# Mutations in a minibinder designed against a Bacteroidota DUF3788 family protein

Target sequence: MKEEALKQLLRDPEQEPTEDLLRTVLSDSIFEVMKAVEQSFVSAGIDFEWRYYKDGKAWLGKATFKKKTMVWISAWEKCITAGFYFTEKTRSGVLDLSFSEEAKSTFADAKPIGKVIPLILEIKDKASLQDFNILLNHKMNLR

Starting binder sequence (69 residues): SEEELEKLARKFRRAYPVYEEIEEDDEDEEEFLSEEEMEKLDFLFFMIDQAYVQGNEEILSLLYKIFNQ

A model of the two together, with the target as the first chain:
């Protein structure tokens, strides 16, 4: 994702990300990924809301469970991206999970930003959807 | 641009006190925050997420400077 920035979608403040908009702007395969992500939230009782952020000129999805933020969702031309944030105390539990070794290696080497350690997951296919659900379930079960 | 980075730095610095009040072990501290404080944290996490996904080293460097000082 670093060589050239992937094209971020959902950048018009006047166009709220409805199902119809998502179907229009996403490829068929990425639309199905987004639907699966949303279904995971519904199934888990997670509240999910798109919000526009002027400074980044894009809509970002915020997923909340019992007033705790679980994950941030953004839409890109070739993937859905999930941003998970952990702390030094929770780092080792994440490294013990069975998900993409590439993502795990990146997370293990991540430099903290203050107290938080980011884990950014690109979701574009069945394998990465499985990784997403593993991480989401883990995040929900943290105390 | 330099002007845009300076504006972002001011916004990050305004968000920093809210962020710093969050205890390391208490990820649900958001339930005790005002709407204004929540907006500052949301802004912060949005910018972290976008910068990290894009590999935006200028923004990441600024975040590190302000938050890891």
């Amino acid at each position: 994702m670093k060589e050239e920035a992937l094209k971020q979608l959902l950048r018009d403040p006047e166009q709220e990300p409805t199902e119809d908009l998502l179907r229009t702007v996403l490829s068929d395969s990425i639309f199905e990924v987004m639907k699966a992500v949303e279904q995971s939230f519904v199934s888990a009782g997670i509240d999910f809301e798109w919000r526009y952020y002027k400074d980044g000129k894009a809509w970002l999805g915020k997923a909340t469970f019992k007033k705790k933020t679980m994950v941030w969702i953004s839409a890109w031309e070739k993937c859905i991206t999930a941003g998970f944030y952990f702390t030094e105390k929770t780092r080792s539990g994440v490294l013990d999970l069975s998900f993409s070794e590439e993502a795990k290696s990146t997370f293990a080497d991540a430099k903290p930003i203050g107290k938080v350690i980011p884990l950014i997951l690109e979701i574009k296919d069945k394998a990465s959807l499985q990784d997403f659900n593993i991480l989401l379930n883990h995040k929900m079960n943290l105390r | 641009s330099e002007e845009e980075l300076e504006k972002l730095a001011r916004k990050f610095r305004r968000a920093y006190p809210v962020y710093e009040e969050i205890e390391e072990d208490d990820e649900d501290e958001e339930e005790f925050l005002s709407e204004e404080e929540m907006e500052k944290l949301d802004f912060l996490f949005f910018m972290i997420d976008q910068a990290y996904v894009q590999g935006n080293e200028e923004i990441l460097s600024l975040l590190y400077k302000i938050f890891n000082q």

The site comprised a face of the target's β-sheet, including L60, W72, W76, Y85 and I120, and the surrounding lysine-rich loops. Binder helix 3 lay across the sheet, while helices 1 and 4 met the target's K111–V116 segment. All structures and binding effects described here were computed, not measured. Each mutant was compared with the template, the best design up to that point, which was initially the starting binder.

## 1. D28->Q

D28->Q left computed binding essentially unchanged. In binder helix 2, the aspartate had rested against target K68, whereas the glutamine lay against target T69 and formed a backbone-to-backbone hydrogen bond with it. One peripheral contact apparently substituted for another, and D28 was retained.

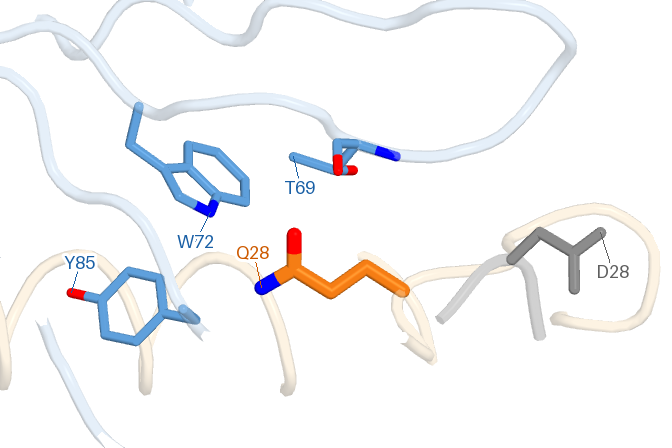
D28->Q near target T69, W72 and Y85, with the old binder superposed on the new pose; close-ups show the old side chain in gray, the new in orange and target residues in blue. Here and below, any dashes link polar atoms that lie close in one sampled model; only those that persist from model to model count as bonds in the text.

## 2. L63->N

With L63->N, predicted affinity fell sharply. The leucine, in binder helix 4, had only grazed target I113, and the mutant could not be placed reliably on the target. So light a contact hardly explained the loss; the leucine may also have supported the binder's own helix packing, a role poorly suited to polar asparagine.

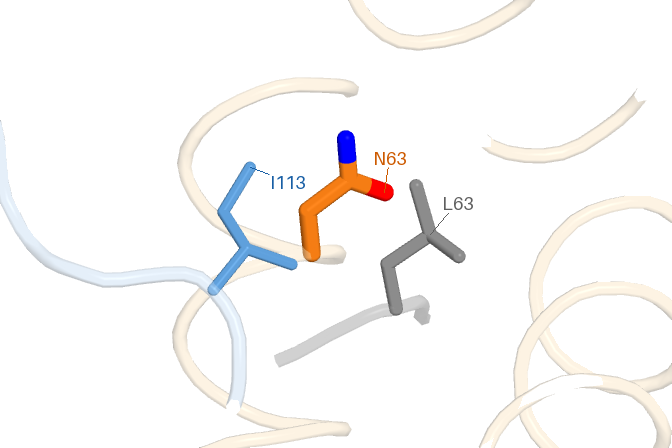
L63->N beside target I113.

## 3. L63->Y

The L63->Y mutant ranked lower than the template. The tyrosine packed more fully against target I113, and binder E30 gained a hydrogen bond to the backbone of target T69. These added contacts did not account for the decline, which may have reflected a preference for leucine's shape within the binder.

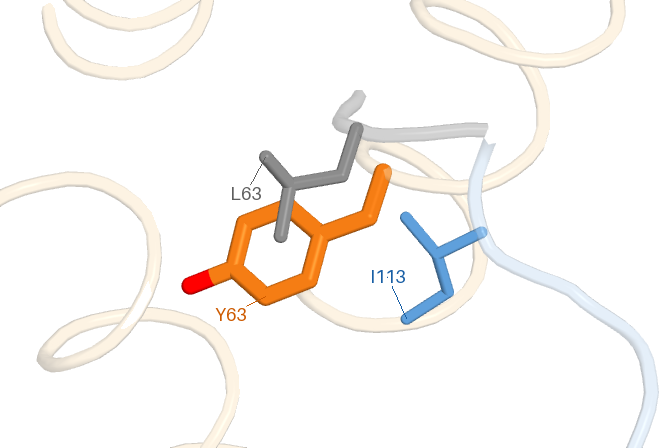
L63->Y beside target I113.

## 4. E31->D and F45->W

Combining E31->D with F45->W lowered computed binding. Both residues kept their target partners: K67 for position 31 in helix 2, and W72, Y85 and V116 for position 45 in helix 3. Elsewhere, binder E23 reached target K115, but I22, M47 and Q50 lost contacts with target K115, D55 and G56, respectively. The larger indole may have shifted the binder, although neither mutation was tested alone.

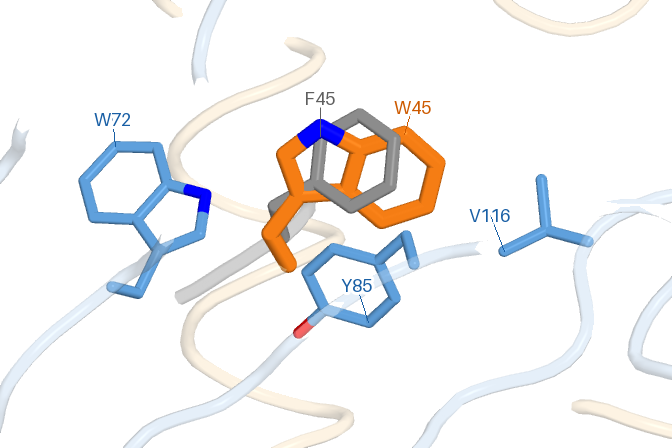
F45->W among target W72, Y85 and V116.

## 5. K11->A and E30->D

K11->A together with E30->D made binding less likely, by the model. Alanine removed the salt bridge from binder helix 1 to target D55, and binder M47 and Q50 also let go of that target loop. D30 kept the hydrogen bond to target T69 and added a salt bridge to target K62. The weakened hold around D55 plausibly outweighed this gain.

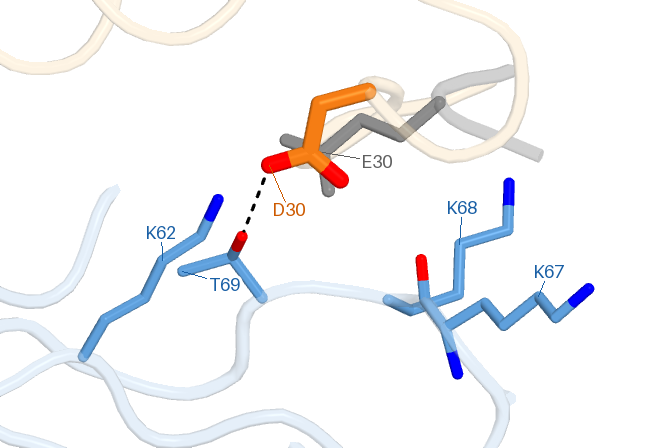
E30->D near target K62, K67, K68 and T69.

## 6. F67->E

After F67->E, predicted affinity fell. The phenylalanine in binder helix 4 had packed against target I113, and the mutant had no dependable modelled pose. A carboxylate was probably a poor replacement for an aromatic ring covering this hydrophobic side chain.

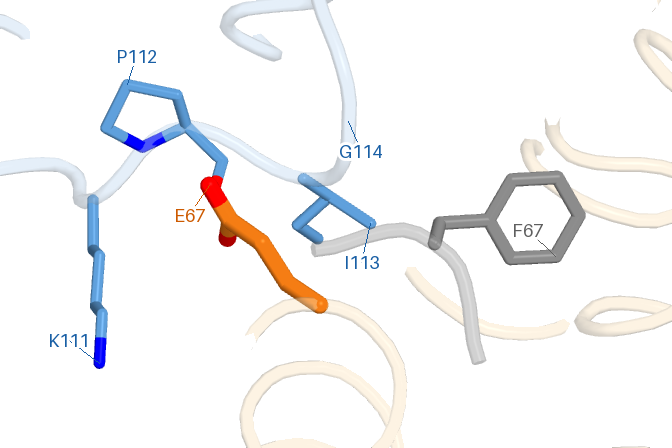
F67->E beside target K111, P112, I113 and G114.

## 7. E24->Q and F46->W

The mutant carrying E24->Q and F46->W ranked far lower. Binder loop residue E24 had touched target T87, while F46 in helix 3 had fitted against target Y53, G56, A58 and L60. No convincing complex emerged. Crowding by tryptophan was a plausible cause, but it could not be separated from the loss of charge at position 24.

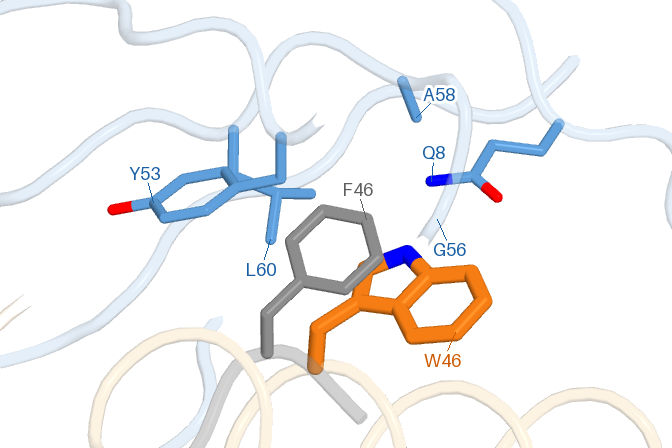
F46->W near target Q8, Y53, G56, A58 and L60.

## 8. D28->F

D28->F made no appreciable difference to predicted affinity. The ring only brushed target K68, the aspartate's former partner, and new hydrogen bonds from binder E30, F45 and D49 brought no net benefit. Position 28 thus seemed indifferent to side-chain chemistry, and the template stayed as it was.

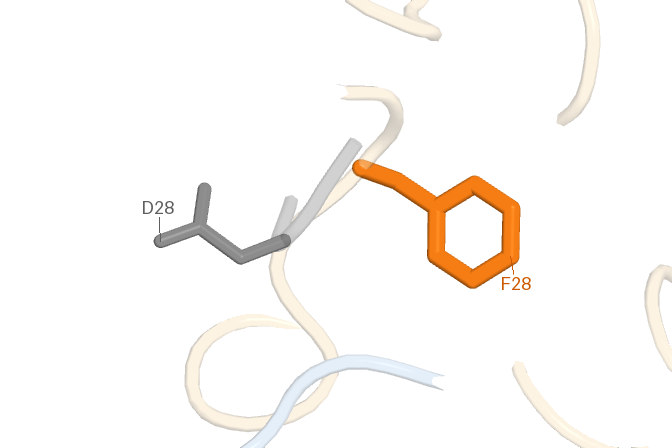
D28->F, with the old binder superposed on the new pose and no target residue near enough to draw.

## 9. F45->L and L63->I

When F45->L was paired with L63->I, computed binding went down steeply. F45 had covered target W72, Y85 and V116, L63 had lightly touched target I113, and the mutant's position was uncertain. A smaller side chain at 45 could have reduced packing, while β-branched isoleucine could have strained helix 4; this mutant did not distinguish the two.

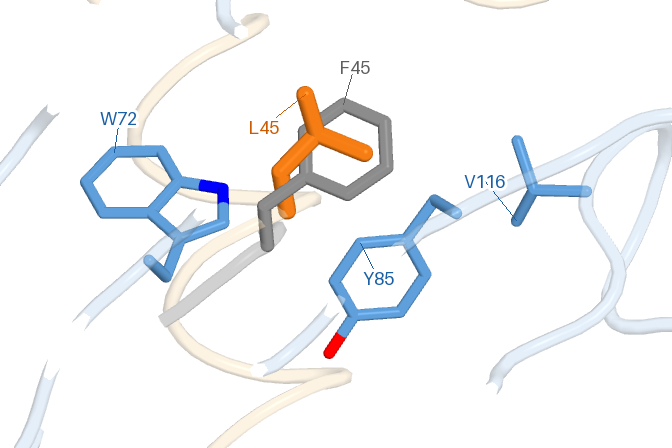
F45->L among target W72, Y85 and V116.

## 10. D49->F

With D49->F, predicted affinity rose greatly. The aspartate in binder helix 3 had contacted only target Y85, through hydrogen bonds. Phenylalanine kept the backbone bond and packed against target L60, W72, I73, S74, T81, A82, G83 and I120. It probably filled a largely nonpolar hollow in the sheet, where a charge would be costly to bury. Binder E39 also gained a salt bridge to target R51, although E31 and Q54 lost contacts. This mutant became the template.

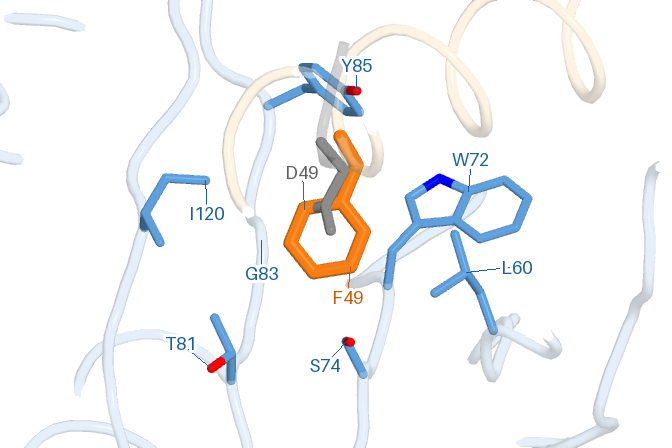
D49->F among target L60, W72, S74, T81, G83, Y85 and I120.

## 11. K7->S

The K7->S mutant ranked level with the template. Neither residue at this position in binder helix 1 made a persistent contact with the target, consistent with the lack of effect. The mutation was not kept.

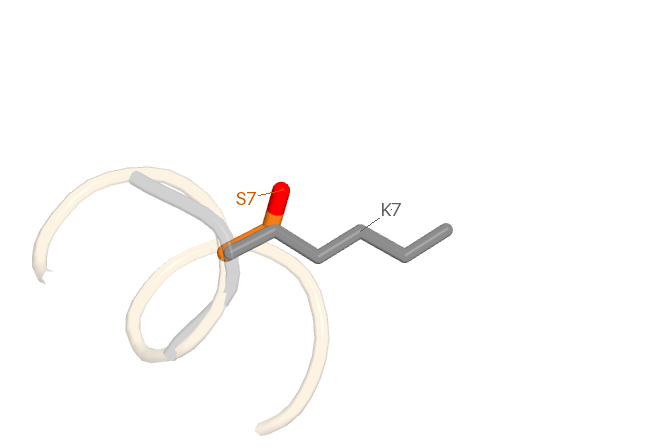
K7->S, with no target residue near enough to draw.

## 12. Q50->R

Computed binding after Q50->R was about the same. The glutamine in binder helix 3 had hydrogen-bonded to target Q8 and the G56 backbone; arginine instead formed a salt bridge with target D55. The pose shifted, binder M38 and L41 gained packing, and binder L8 and K11 lost hold of D55. One salt bridge had apparently replaced another, and Q50 was retained.

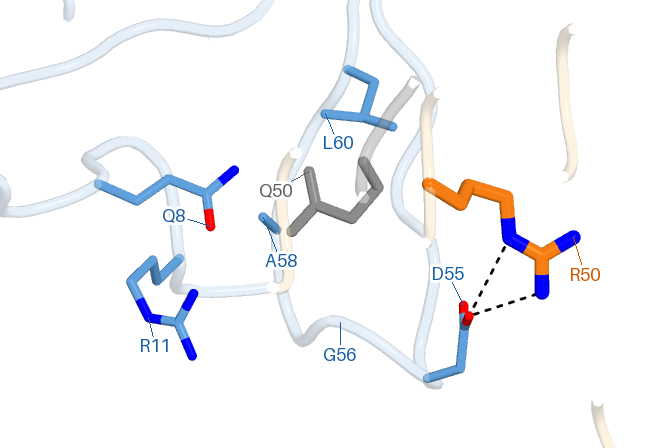
Q50->R near target Q8, R11, D55, G56, A58 and L60.

## 13. F45->L

F45->L on its own left predicted affinity much as it was. Leucine lost target V116 but still packed on target W72 and Y85, and the mutation was not adopted. This tolerance cast suspicion on L63->I in mutant 9, although F49, absent then, might have cushioned the change here.

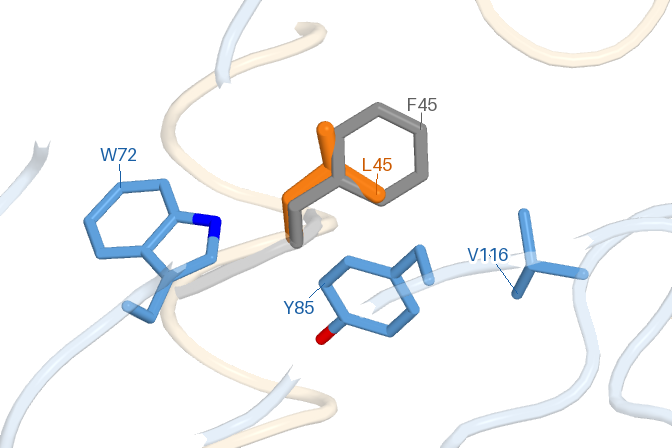
F45->L beside target W72, Y85 and V116.

## 14. E24->D

E24->D produced a mutant about as likely to bind as the template, by the model. The shorter acid exchanged contacts with target T87 and K89 for one with target K115. This binder loop seemed able to settle against either nearby lysine, and E24 was kept.

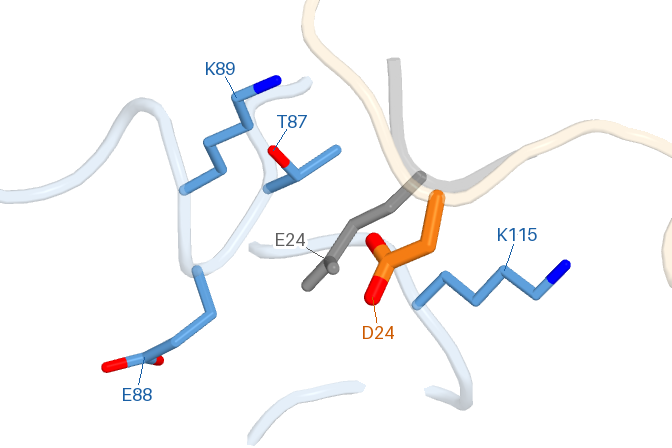
E24->D near target T87, E88, K89 and K115.

## 15. Y19->F and E20->D

Y19->F with E20->D drove computed binding far down. Both lay in binder helix 1. Without the hydroxyl, F19 still packed on target V116 but lost the hydrogen bonds to the backbone of target I113, K115 and V116. D20 lost the backbone bond to target K115, and binder L8 and K11 disengaged from target D55. The missing hydroxyl was the likeliest cause, though it was not tested separately.

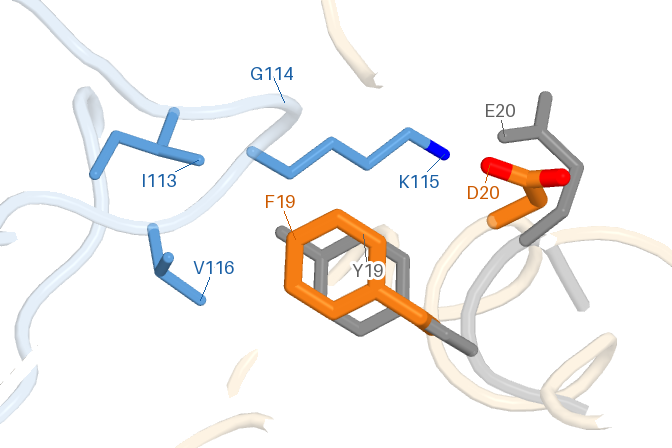
Y19->F and E20->D beside target I113, G114, K115 and V116.

## 16. F46->A and V53->E

F46->A with V53->E raised predicted affinity. In binder helix 3, alanine kept contact with target Y53 and W72 but gave up target Y52 and L60. Valine had touched only target W76, whereas glutamate hydrogen-bonded to target Q8, S74 and W76 and packed on W76 and T81. Binder D42 also took over from E39 in hydrogen-bonding to target Y53. The carboxylate may have satisfied polar groups at the hollow's rim while alanine relieved crowding near binder F49, but their shares were unresolved. Both mutations entered the template.

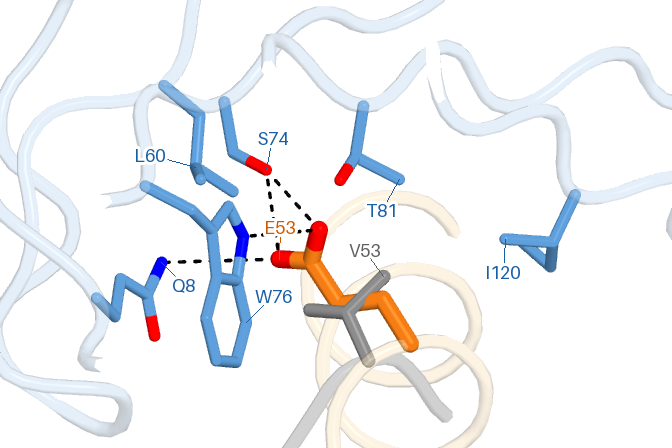
V53->E among target Q8, L60, S74, W76, T81 and I120.

## 17. Q50->Y and Y52->L

The Q50->Y, Y52->L mutant ranked lower. Binder Y50 still touched target G56 but lost the hydrogen bond to its backbone and the packing on target L60. Binder L52 kept target P118 and I120 but lost I113 and the hydrogen bond to the K111 backbone. Either missing bond from helix 3 could have contributed.

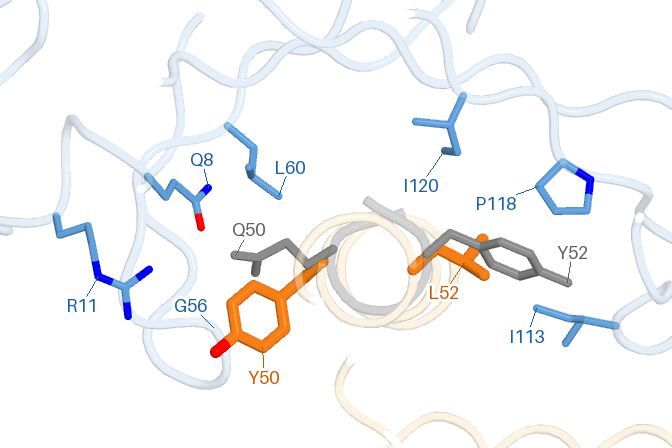
Q50->Y and Y52->L near target Q8, R11, G56, L60, I113, P118 and I120.

## 18. D25->E and E53->F

Computed binding went down with D25->E and E53->F. Binder loop position 25, previously free of steady contacts, now just reached target T87. F53 gave up the glutamate's hydrogen bonds and packed on target L60, W72, S74, T81, A82, G83 and I120, all partners of binder F49. F49 in turn reached target F84 and P118, and binder I22 and F45 lost backbone hydrogen bonds. The two rings may have competed for one hollow, although an effect of D25->E was not excluded.

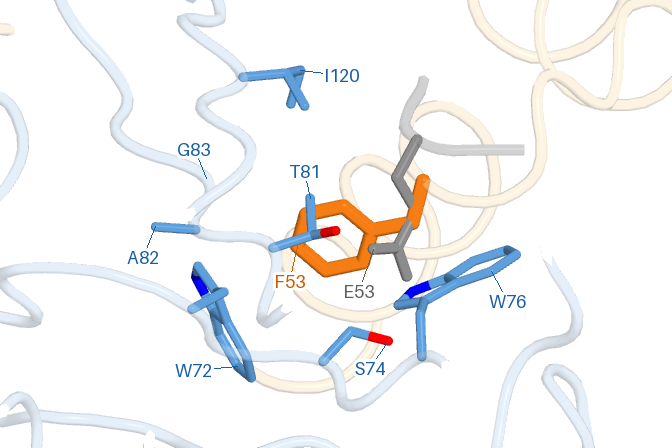
E53->F among target W72, S74, W76, T81, A82, G83 and I120.

## The final design and the target's preferences

Mutant 16, carrying F46->A, D49->F and V53->E, was the best overall. It ranked far above the starting binder, and its interface was predicted with confidence.

Final binder sequence: SEEELEKLARKFRRAYPVYEEIEEDDEDEEEFLSEEEMEKLDFLFAMIFQAYEQGNEEILSLLYKIFNQ

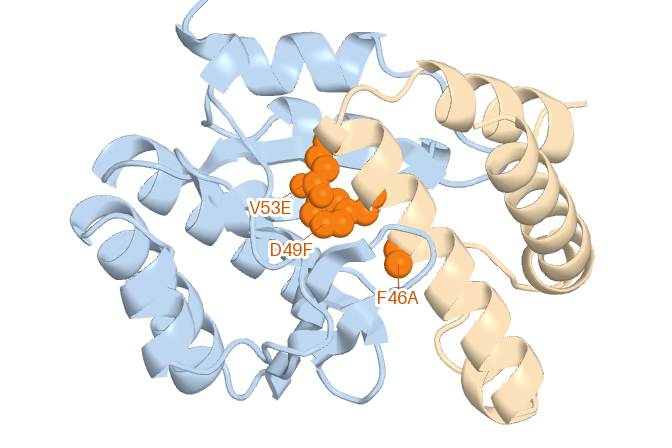
The final complex, with the target in pale blue, the binder in pale orange and side chains that differ from the start as orange spheres.

The predictions favored, above all, phenylalanine over aspartate at binder position 49, filling the hollow between target L60, W72 and I120. Beside it, they favored the combination of a small residue at 46 and a hydrogen-bonding glutamate at 53. Position 45 accepted phenylalanine or leucine once F49 was present, and mutants with tryptophan at 45 or 46, or a second ring at 53, ranked lower.

Around the target's K111–V116 segment, the predictions favored keeping binder Y19 and Y52, which hydrogen-bonded to its backbone, although both were changed only in double mutants. They also favored leucine at 63 and phenylalanine over a charged residue at 67. Salt bridges from binder K11 to target D55, and from binder E39 and D42 to target R51, completed the modelled interface. Binder positions 7, 24 and 28 tolerated the single mutations tried, and extra contacts alone did not reliably raise predicted affinity.